Editing a nanobody against an Actinoplanes anti-sigma regulatory factor

The target is an anti-sigma regulatory factor (Ser/Thr protein kinase) from Actinoplanes: MKRRPPGTIEGMTVWKVWRPPPVDEHIAAWTIDEPPGLQSLRAALLRAVADRADFVAADTEDLAERLVIVATELAGNALRHSRPPTVVALLRSDGHLVLDVLDNDPRSAPTVERRAPGAGGLGLQLTERLAQEVGWYATDGGKHVWAMFSLSGS

The starting nanobody, numbered sequentially along its chain, is: QVQLVESGGGSVQAGGSLRLSCAASGVTISNQAMGWFRQAPGKQREFVAAILGSSGRTYYADSVKGRFTITRDNAKNTMYLQMDSLKPEDTAVYYCNAFYEDGGGTVGDYWGQGTQVTVSS

Co-folded model of the target and the binder:
């Protein structure tokens, strides 16, 4: 398994501060203003994966399910702990998909000591197991929390 | 209307076993990603286990690997968490959770009410 091990504080997982690999395609992006928008996001992600004939995954239904779970967790956490809107982007990087969630908190300087975001549906710990790589980084507009998935089927 | 109802919690001594149930209504669980979370007093809710709808693949928190097993019984529309070799650190309220799409196009993030598990030394 090539997964980067996460850090731990008081039994909680702390994701590393780093950027995803360079992106070569912006597939779609969605702006979520409030929690009911998460239902629309899940439907839109399923559709985006289903509409891409060039996605060659051994188990496309499994990939779509993992993407939906992770996107909902990351966006839900951003909505609970930051100021809307949050932006979810689906990106492609060299045989991988990347979910990138903009957490619009203007106060955030990321620290490796921060506790995992509050409980969402399946939590950050499950996200780490569903994704190949995870991480986050800061920008002037907030922070980006991201997860990467292999198109080669798992 | 989707409802998830946990049961099977209780008190046991360390080393004992419990089986938690999450009975679902208003949704067919066989195609849904589902999971268990727990919250100990004074701590944040943490992931315990999950089972994917499409593949049936299971995932576990490191703290419970080898001791807990998540399963589904599709005929009873119920998810289970078999908890063996229980430790005092497993003391928490346990919640089931589902992401799902039903045939009517409804998508949701649903939680049960929780069931208490207490493990004494």
């Amino acid at each position: 398994m090539k997964r980067r091990p996460p850090g731990t504080i008081e039994g909680m997982t702390v994701w590393k501060v780093w950027r995803p690999p360079p992106v070569d395609e912006h597939i779609a992006a969605w702006t979520i203003d409030e929690p009911p928008g998460l239902q629309s996001l899940r439907a839109a992600l399923l559709r985006a994966v289903a509409d891409r004939a060039d996605f060659v995954a051994a188990d496309t239904e499994d990939l779509a399910e993992r993407l939906v779970i992770v996107a909902t967790e990351l966006a839900g956490n951003a909505l609970r702990h930051s100021r809307p809107p949050t932006v979810v982007a689906l990106l492609r990087s060299d045989g991988h998909l990347v979910l990138d969630v903009l957490d619009n908190d203007p106060r955030s300087a990321p620290t490796v000591e921060r506790r995992a975001p509050g409980a969402g549906g399946l939590g950050l710990q499950l996200t780490e197991r569903l994704a190949q790589e995870v991480g986050w980084y800061a920008t002037d507009g907030g922070k980006h929390v991201w997860a990467m998935f292999s198109l080669s089927g798992s | 209307q989707v409802q998830l109802v946990e049961s099977g919690g209780g008190s046991v001594q360390a080393g004992g076993s419990l089986r938690l149930s999450c009975a679902a209504s208003g949704v067919t669980i066989s195609n849904q990603a589902m999971g268990w979370f727990r919250q100990a007093p004074g701590k944040q809710r943490e992931f315990v286990a999950a089972i994917l709808g499409s593949s049936g693949r299971t995932y576990y928190a490191d703290s419970v690997k080898g001791r807990f097993t998540i399963t589904r019984d599709n005929a009873k529309n119920t998810m289970y968490l078999q908890m063996d070799s229980l430790k005092p650190e497993d003391t928490a309220v346990y919640y089931c959770n589902a992401f799902y799409e039903d045939g009517g196009g409804t998508v949701g993030d649903y939680w049960g009410q929780g069931t208490q598990v207490t493990v004494s030394s």

All structures and effects on binding here are estimates from computer modelling, not measurements.

The first design changes the binder's Asp109 to Leu, in CDR3, and shows essentially unchanged predicted binding. Asp109 rests against the target's Gly121, while leucine finds no lasting partner. That contact seems dispensable in this pose, and the starting design remains the parent sequence.

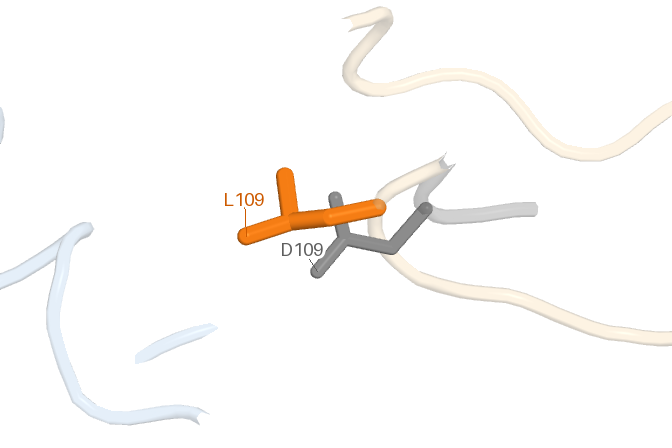
Asp109 to Leu, with the old binder overlaid on the new pose and no target residue near enough to draw; close-ups show old side chains in gray, new ones in orange and target residues in blue. The close-ups each come from a single predicted structure, whose polar contacts are dashed; the text goes by what most predictions agree on, which may be fewer bonds.

Following an edit of Phe99 to Val, also in CDR3, the binder is expected to hold the target less tightly. Phe99 lies against the target's Thr72, and the valine variant cannot be placed reliably. A short, branched side chain probably lacks the ring's reach, so Phe99 stays.

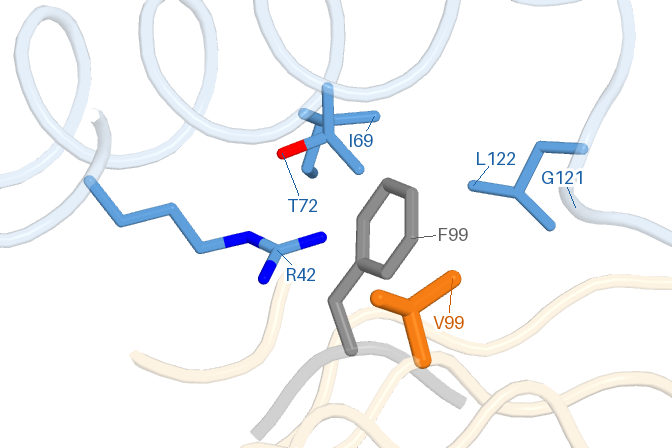
Phe99 to Val, with target residues Arg42, Ile69, Thr72, Gly121 and Leu122.

Applied to CDR2, Leu52 to Gly is predicted to be highly detrimental to binding. Leu52 nestles against the target's Glu65, Arg66 and Leu130, and without it no dependable pose emerges. Glycine removes the whole side chain and loosens the backbone, likely costing both packing and loop shape. The edit is dropped.

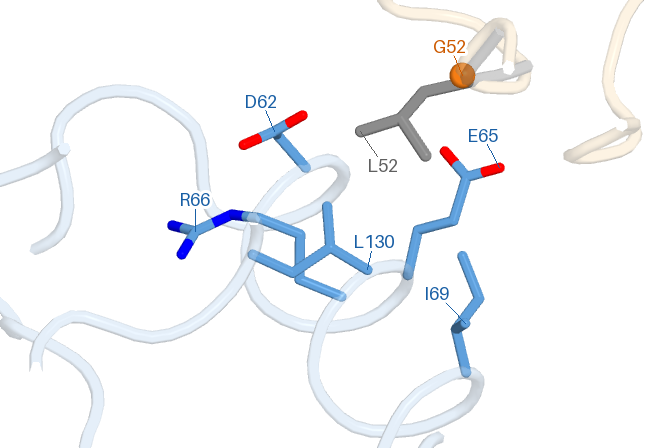
Leu52 to Gly, overlaid on the earlier pose, with target residues Asp62, Glu65, Arg66, Ile69 and Leu130.

Glu101 to Tyr, in CDR3, yields a binder predicted to be about equivalent to the parent sequence. Neither residue holds a steady contact. The pose shifts, bringing the binder's Arg45 and Trp111 onto the target's Leu122 and taking the binder's Ala50 off target Leu126. These changes may cancel out, and Glu101 is kept.

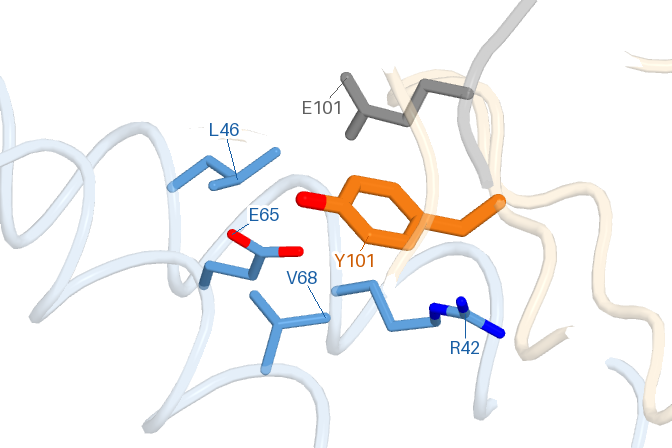
Glu101 to Tyr, with target residues Arg42, Leu46, Glu65 and Val68.

With the binder's Ala50 changed to Gln, binding is presumably much reduced. The alanine in CDR2 sits against the target's Leu126, whereas the glutamine variant has no trustworthy pose. A longer, polar side chain may fit poorly beside that hydrophobic residue, so Ala50 stays.

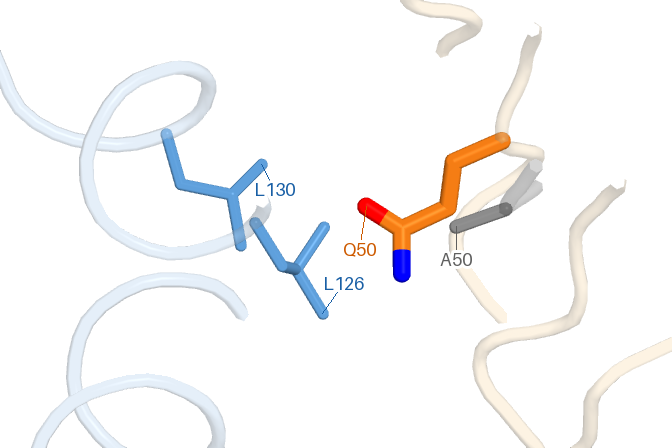
Ala50 to Gln, with target residues Leu126 and Leu130.

The Ser55 to Glu variant shows poorer predicted binding. Ser55, in CDR2, touches and hydrogen bonds to the target's Asp62, but with glutamate the binder's placement becomes uncertain. Trading a hydrogen bond donor for a negative charge near the target's Asp62 and Glu65 plausibly causes repulsion. The edit is discarded.

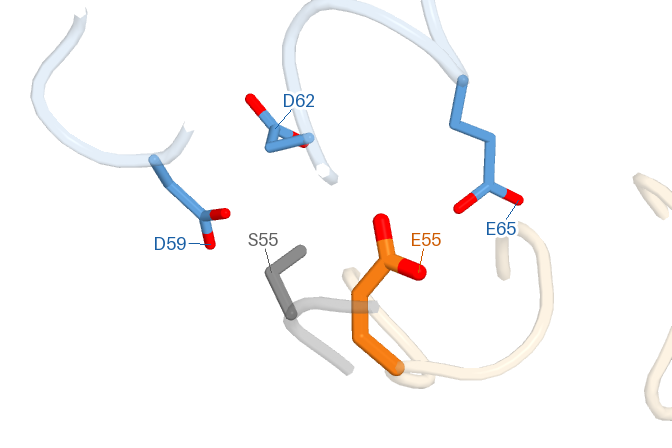
Ser55 to Glu, with target residues Asp59, Asp62 and Glu65.

Following Arg57 to Ser, in the same loop, the binder is expected to bind more tightly. Arg57 forms a salt bridge with the target's Asp62 but also sits near the target's positively charged Arg66. Serine hydrogen bonds to Asp62 without that likely repulsion. The pose shifts too: among other changes, the binder's Ser55 and Tyr59 gain hydrogen bonds to target Glu65 and Asp62, respectively, while its Ala50 and Phe99 leave target Leu126 and Thr72. This design becomes the parent sequence.

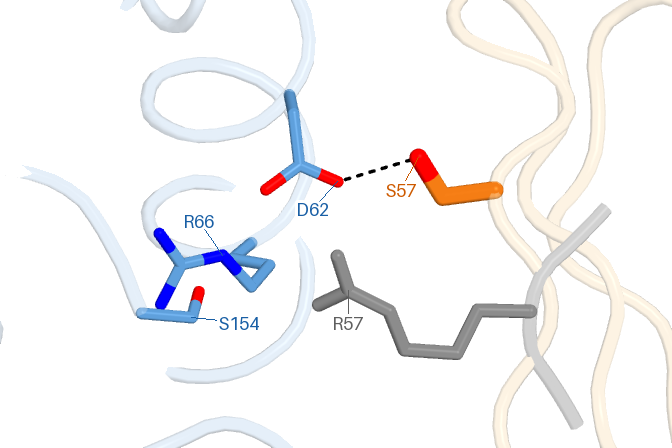
Arg57 to Ser, with target residues Asp62, Arg66 and Ser154.

Applied to this new parent sequence, Ser54 to Leu in CDR2 is predicted to be beneficial. Serine touches the target's Glu61 and hydrogen bonds to Glu65 through both side chain and backbone. Leucine keeps the backbone bond and leans against Glu65. As the pose moves, the binder's Leu52 gains target Ile69 and Leu126, and its Phe47 gains Leu122, though its Ala33 and Arg45 lose contacts. The new hydrophobic packing may outweigh the losses. The parent sequence now carries both Ser57 and Leu54.

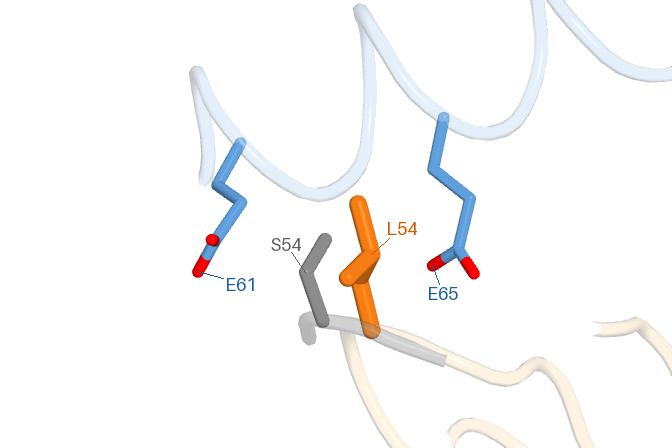
Ser54 to Leu, with target residues Glu61 and Glu65.

The binder's Ser55 to Thr yields predicted binding on a par with the parent sequence. Threonine keeps the hydrogen bonds to the target's Glu65 and lies against Glu61, Asp62 and Glu65, but gives up the bond to Asp62. Elsewhere, a salt bridge from the binder's Glu101 to target Arg42 disappears. Unlike glutamate, another small hydroxyl side chain seems to suit this acidic patch, but Ser55 is retained.

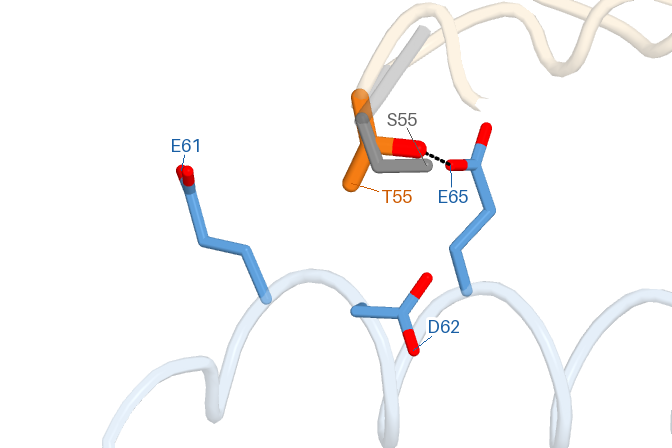
Ser55 to Thr, with target residues Glu61, Asp62 and Glu65.

With Ile29 changed to Gly in CDR1, binding is presumably maintained. Neither residue engages the target consistently, which may explain the tolerance, although contacts elsewhere vary and the binder's Ser55 loses target Asp62. The parent sequence is unchanged.

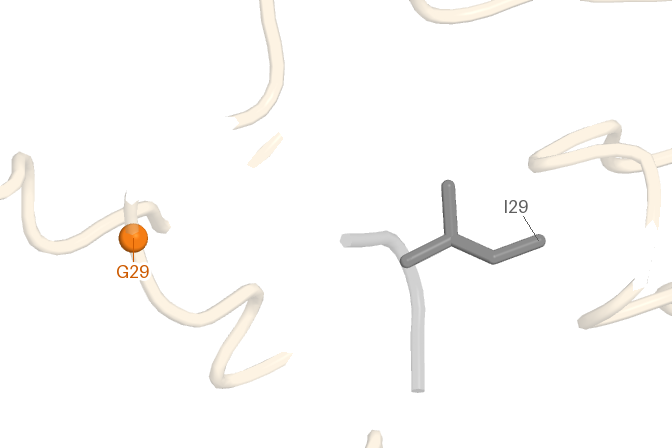
Ile29 to Gly, with the old binder overlaid on the new pose and no target residue near enough to draw.

The Gln32 to Leu variant, also in CDR1, shows weaker predicted binding. Neither side chain has a stable partner on the target, so the contacts do not explain the decline. Gln32 stays.

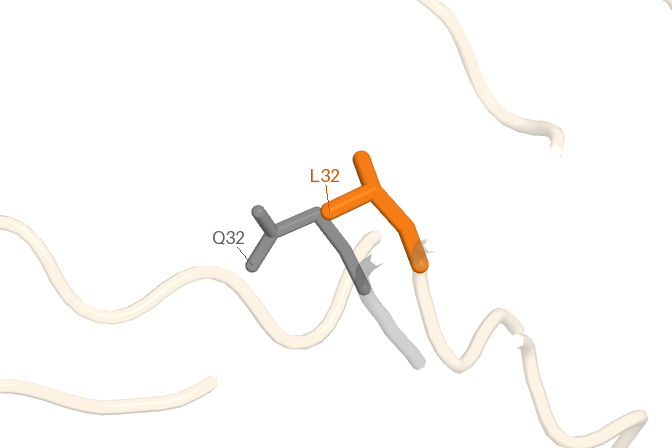
Gln32 to Leu, with no target residue near enough to draw.

Following Tyr100 to Ile in CDR3, the binder is expected to bind about as tightly as the parent sequence. Tyrosine makes no steady contact, and isoleucine only grazes the target's Thr72. The binder's Glu101 and Asp102 pick up target Val68 and Arg42, perhaps offsetting the loss of its Ser55 and Ser57 bonds to Asp62. The edit is not carried forward.

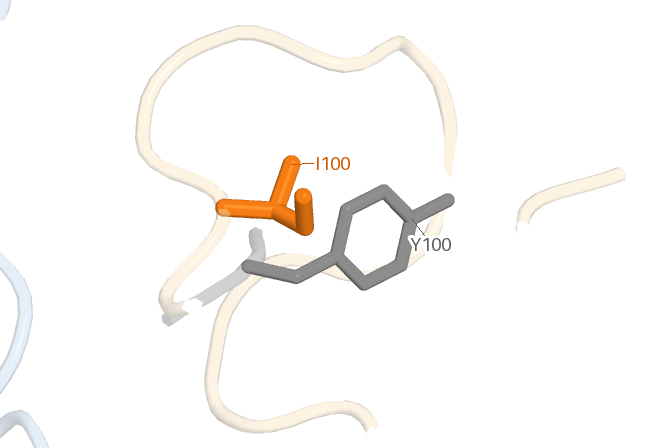
Tyr100 to Ile, with no target residue near enough to draw.

Applied to CDR2, Tyr59 to His is predicted to be roughly neutral. Tyrosine spans the target's Arg129 and Leu130, while histidine keeps only Leu130, and the binder's Glu101 gains a hydrogen bond to the backbone of target Gln39. A smaller ring appears adequate but no better, so Tyr59 remains.

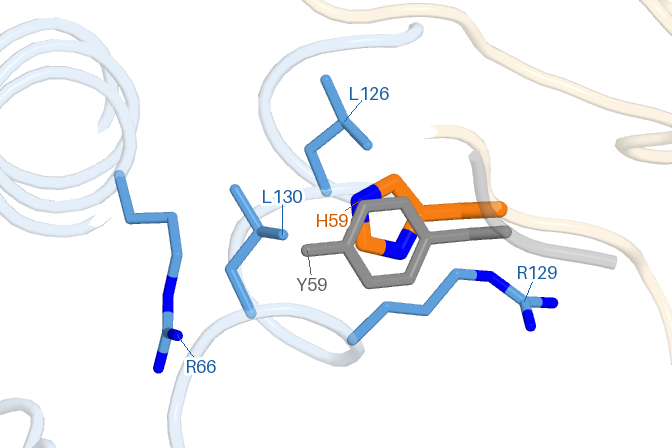
Tyr59 to His, with target residues Arg66, Leu126, Arg129 and Leu130.

The binder's Asp109 to Asn yields a looser binder in the model. In the current pose, Asp109 touches the target's Gly121 and hydrogen bonds to the backbone of Leu122, whereas asparagine merely brushes Gly120. The binder's Leu52 and Asn97 also lose target Leu126 and Leu122. Leucine was tolerated here in the starting design, which lacks that hydrogen bond, so the aspartate may matter only in the shifted pose. It is kept.

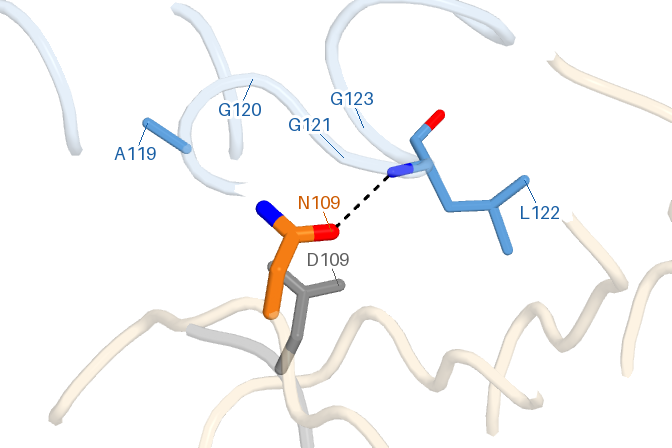
Asp109 to Asn, with the target loop from Ala119 to Gly123.

With Gly103 changed to Tyr in CDR3, binding is presumably about the same. Glycine skims the target's Gln39, and tyrosine settles on nothing, although the binder's Ala50 regains target Leu126. The added bulk seems to offer little, and the edit is set aside.

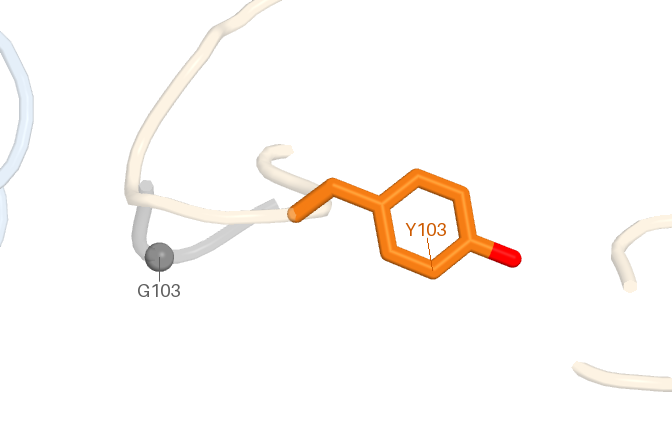
Gly103 to Tyr, with the old binder overlaid on the new pose and no target residue near enough to draw.

The best design overall combines Arg57 to Ser with Ser54 to Leu. It is predicted to bind far better than the starting nanobody, with moderate confidence in the modelled interface. Its sequence is: QVQLVESGGGSVQAGGSLRLSCAASGVTISNQAMGWFRQAPGKQREFVAAILGLSGSTYYADSVKGRFTITRDNAKNTMYLQMDSLKPEDTAVYYCNAFYEDGGGTVGDYWGQGTQVTVSS

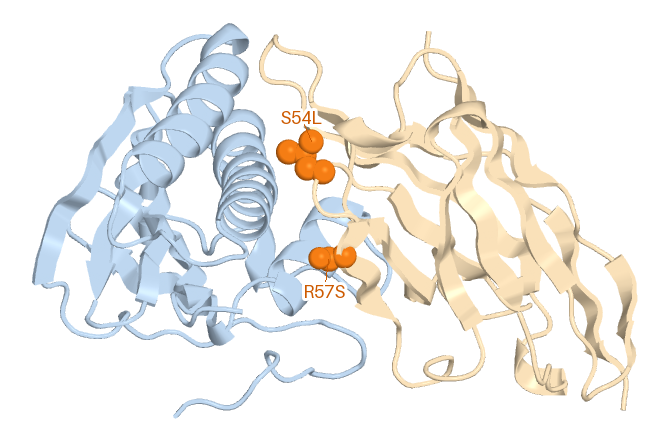
The final complex, with the target in pale blue, the binder in pale orange and the side chains that differ from the start as orange spheres.

For this target, the predictions favor a CDR2 that combines hydrophobic packing with uncharged hydrogen bonding. The binder's Leu52 covers target Glu65, Ile69 and Leu126, and the backbone at binder positions 53 to 55 bonds to Glu65. Leucine suits position 54, small hydroxyl side chains suit 55 and 57 beside target Asp62, and either tyrosine or histidine at 59 reaches target Leu130.

Around the target's Leu122, the modelled interface relies on the binder's framework Phe37 and Phe47, along with Asn97, a large ring at 99 and aspartate at 109. The predictions argue against shrinking the binder's Leu52 or Phe99, putting glutamine at 50 or glutamate at 55, or placing arginine at 57 near target Arg66. They also favor leaving its Gln32 and Asp109 alone, while the edits tried at 29, 100, 101 and 103 make little difference.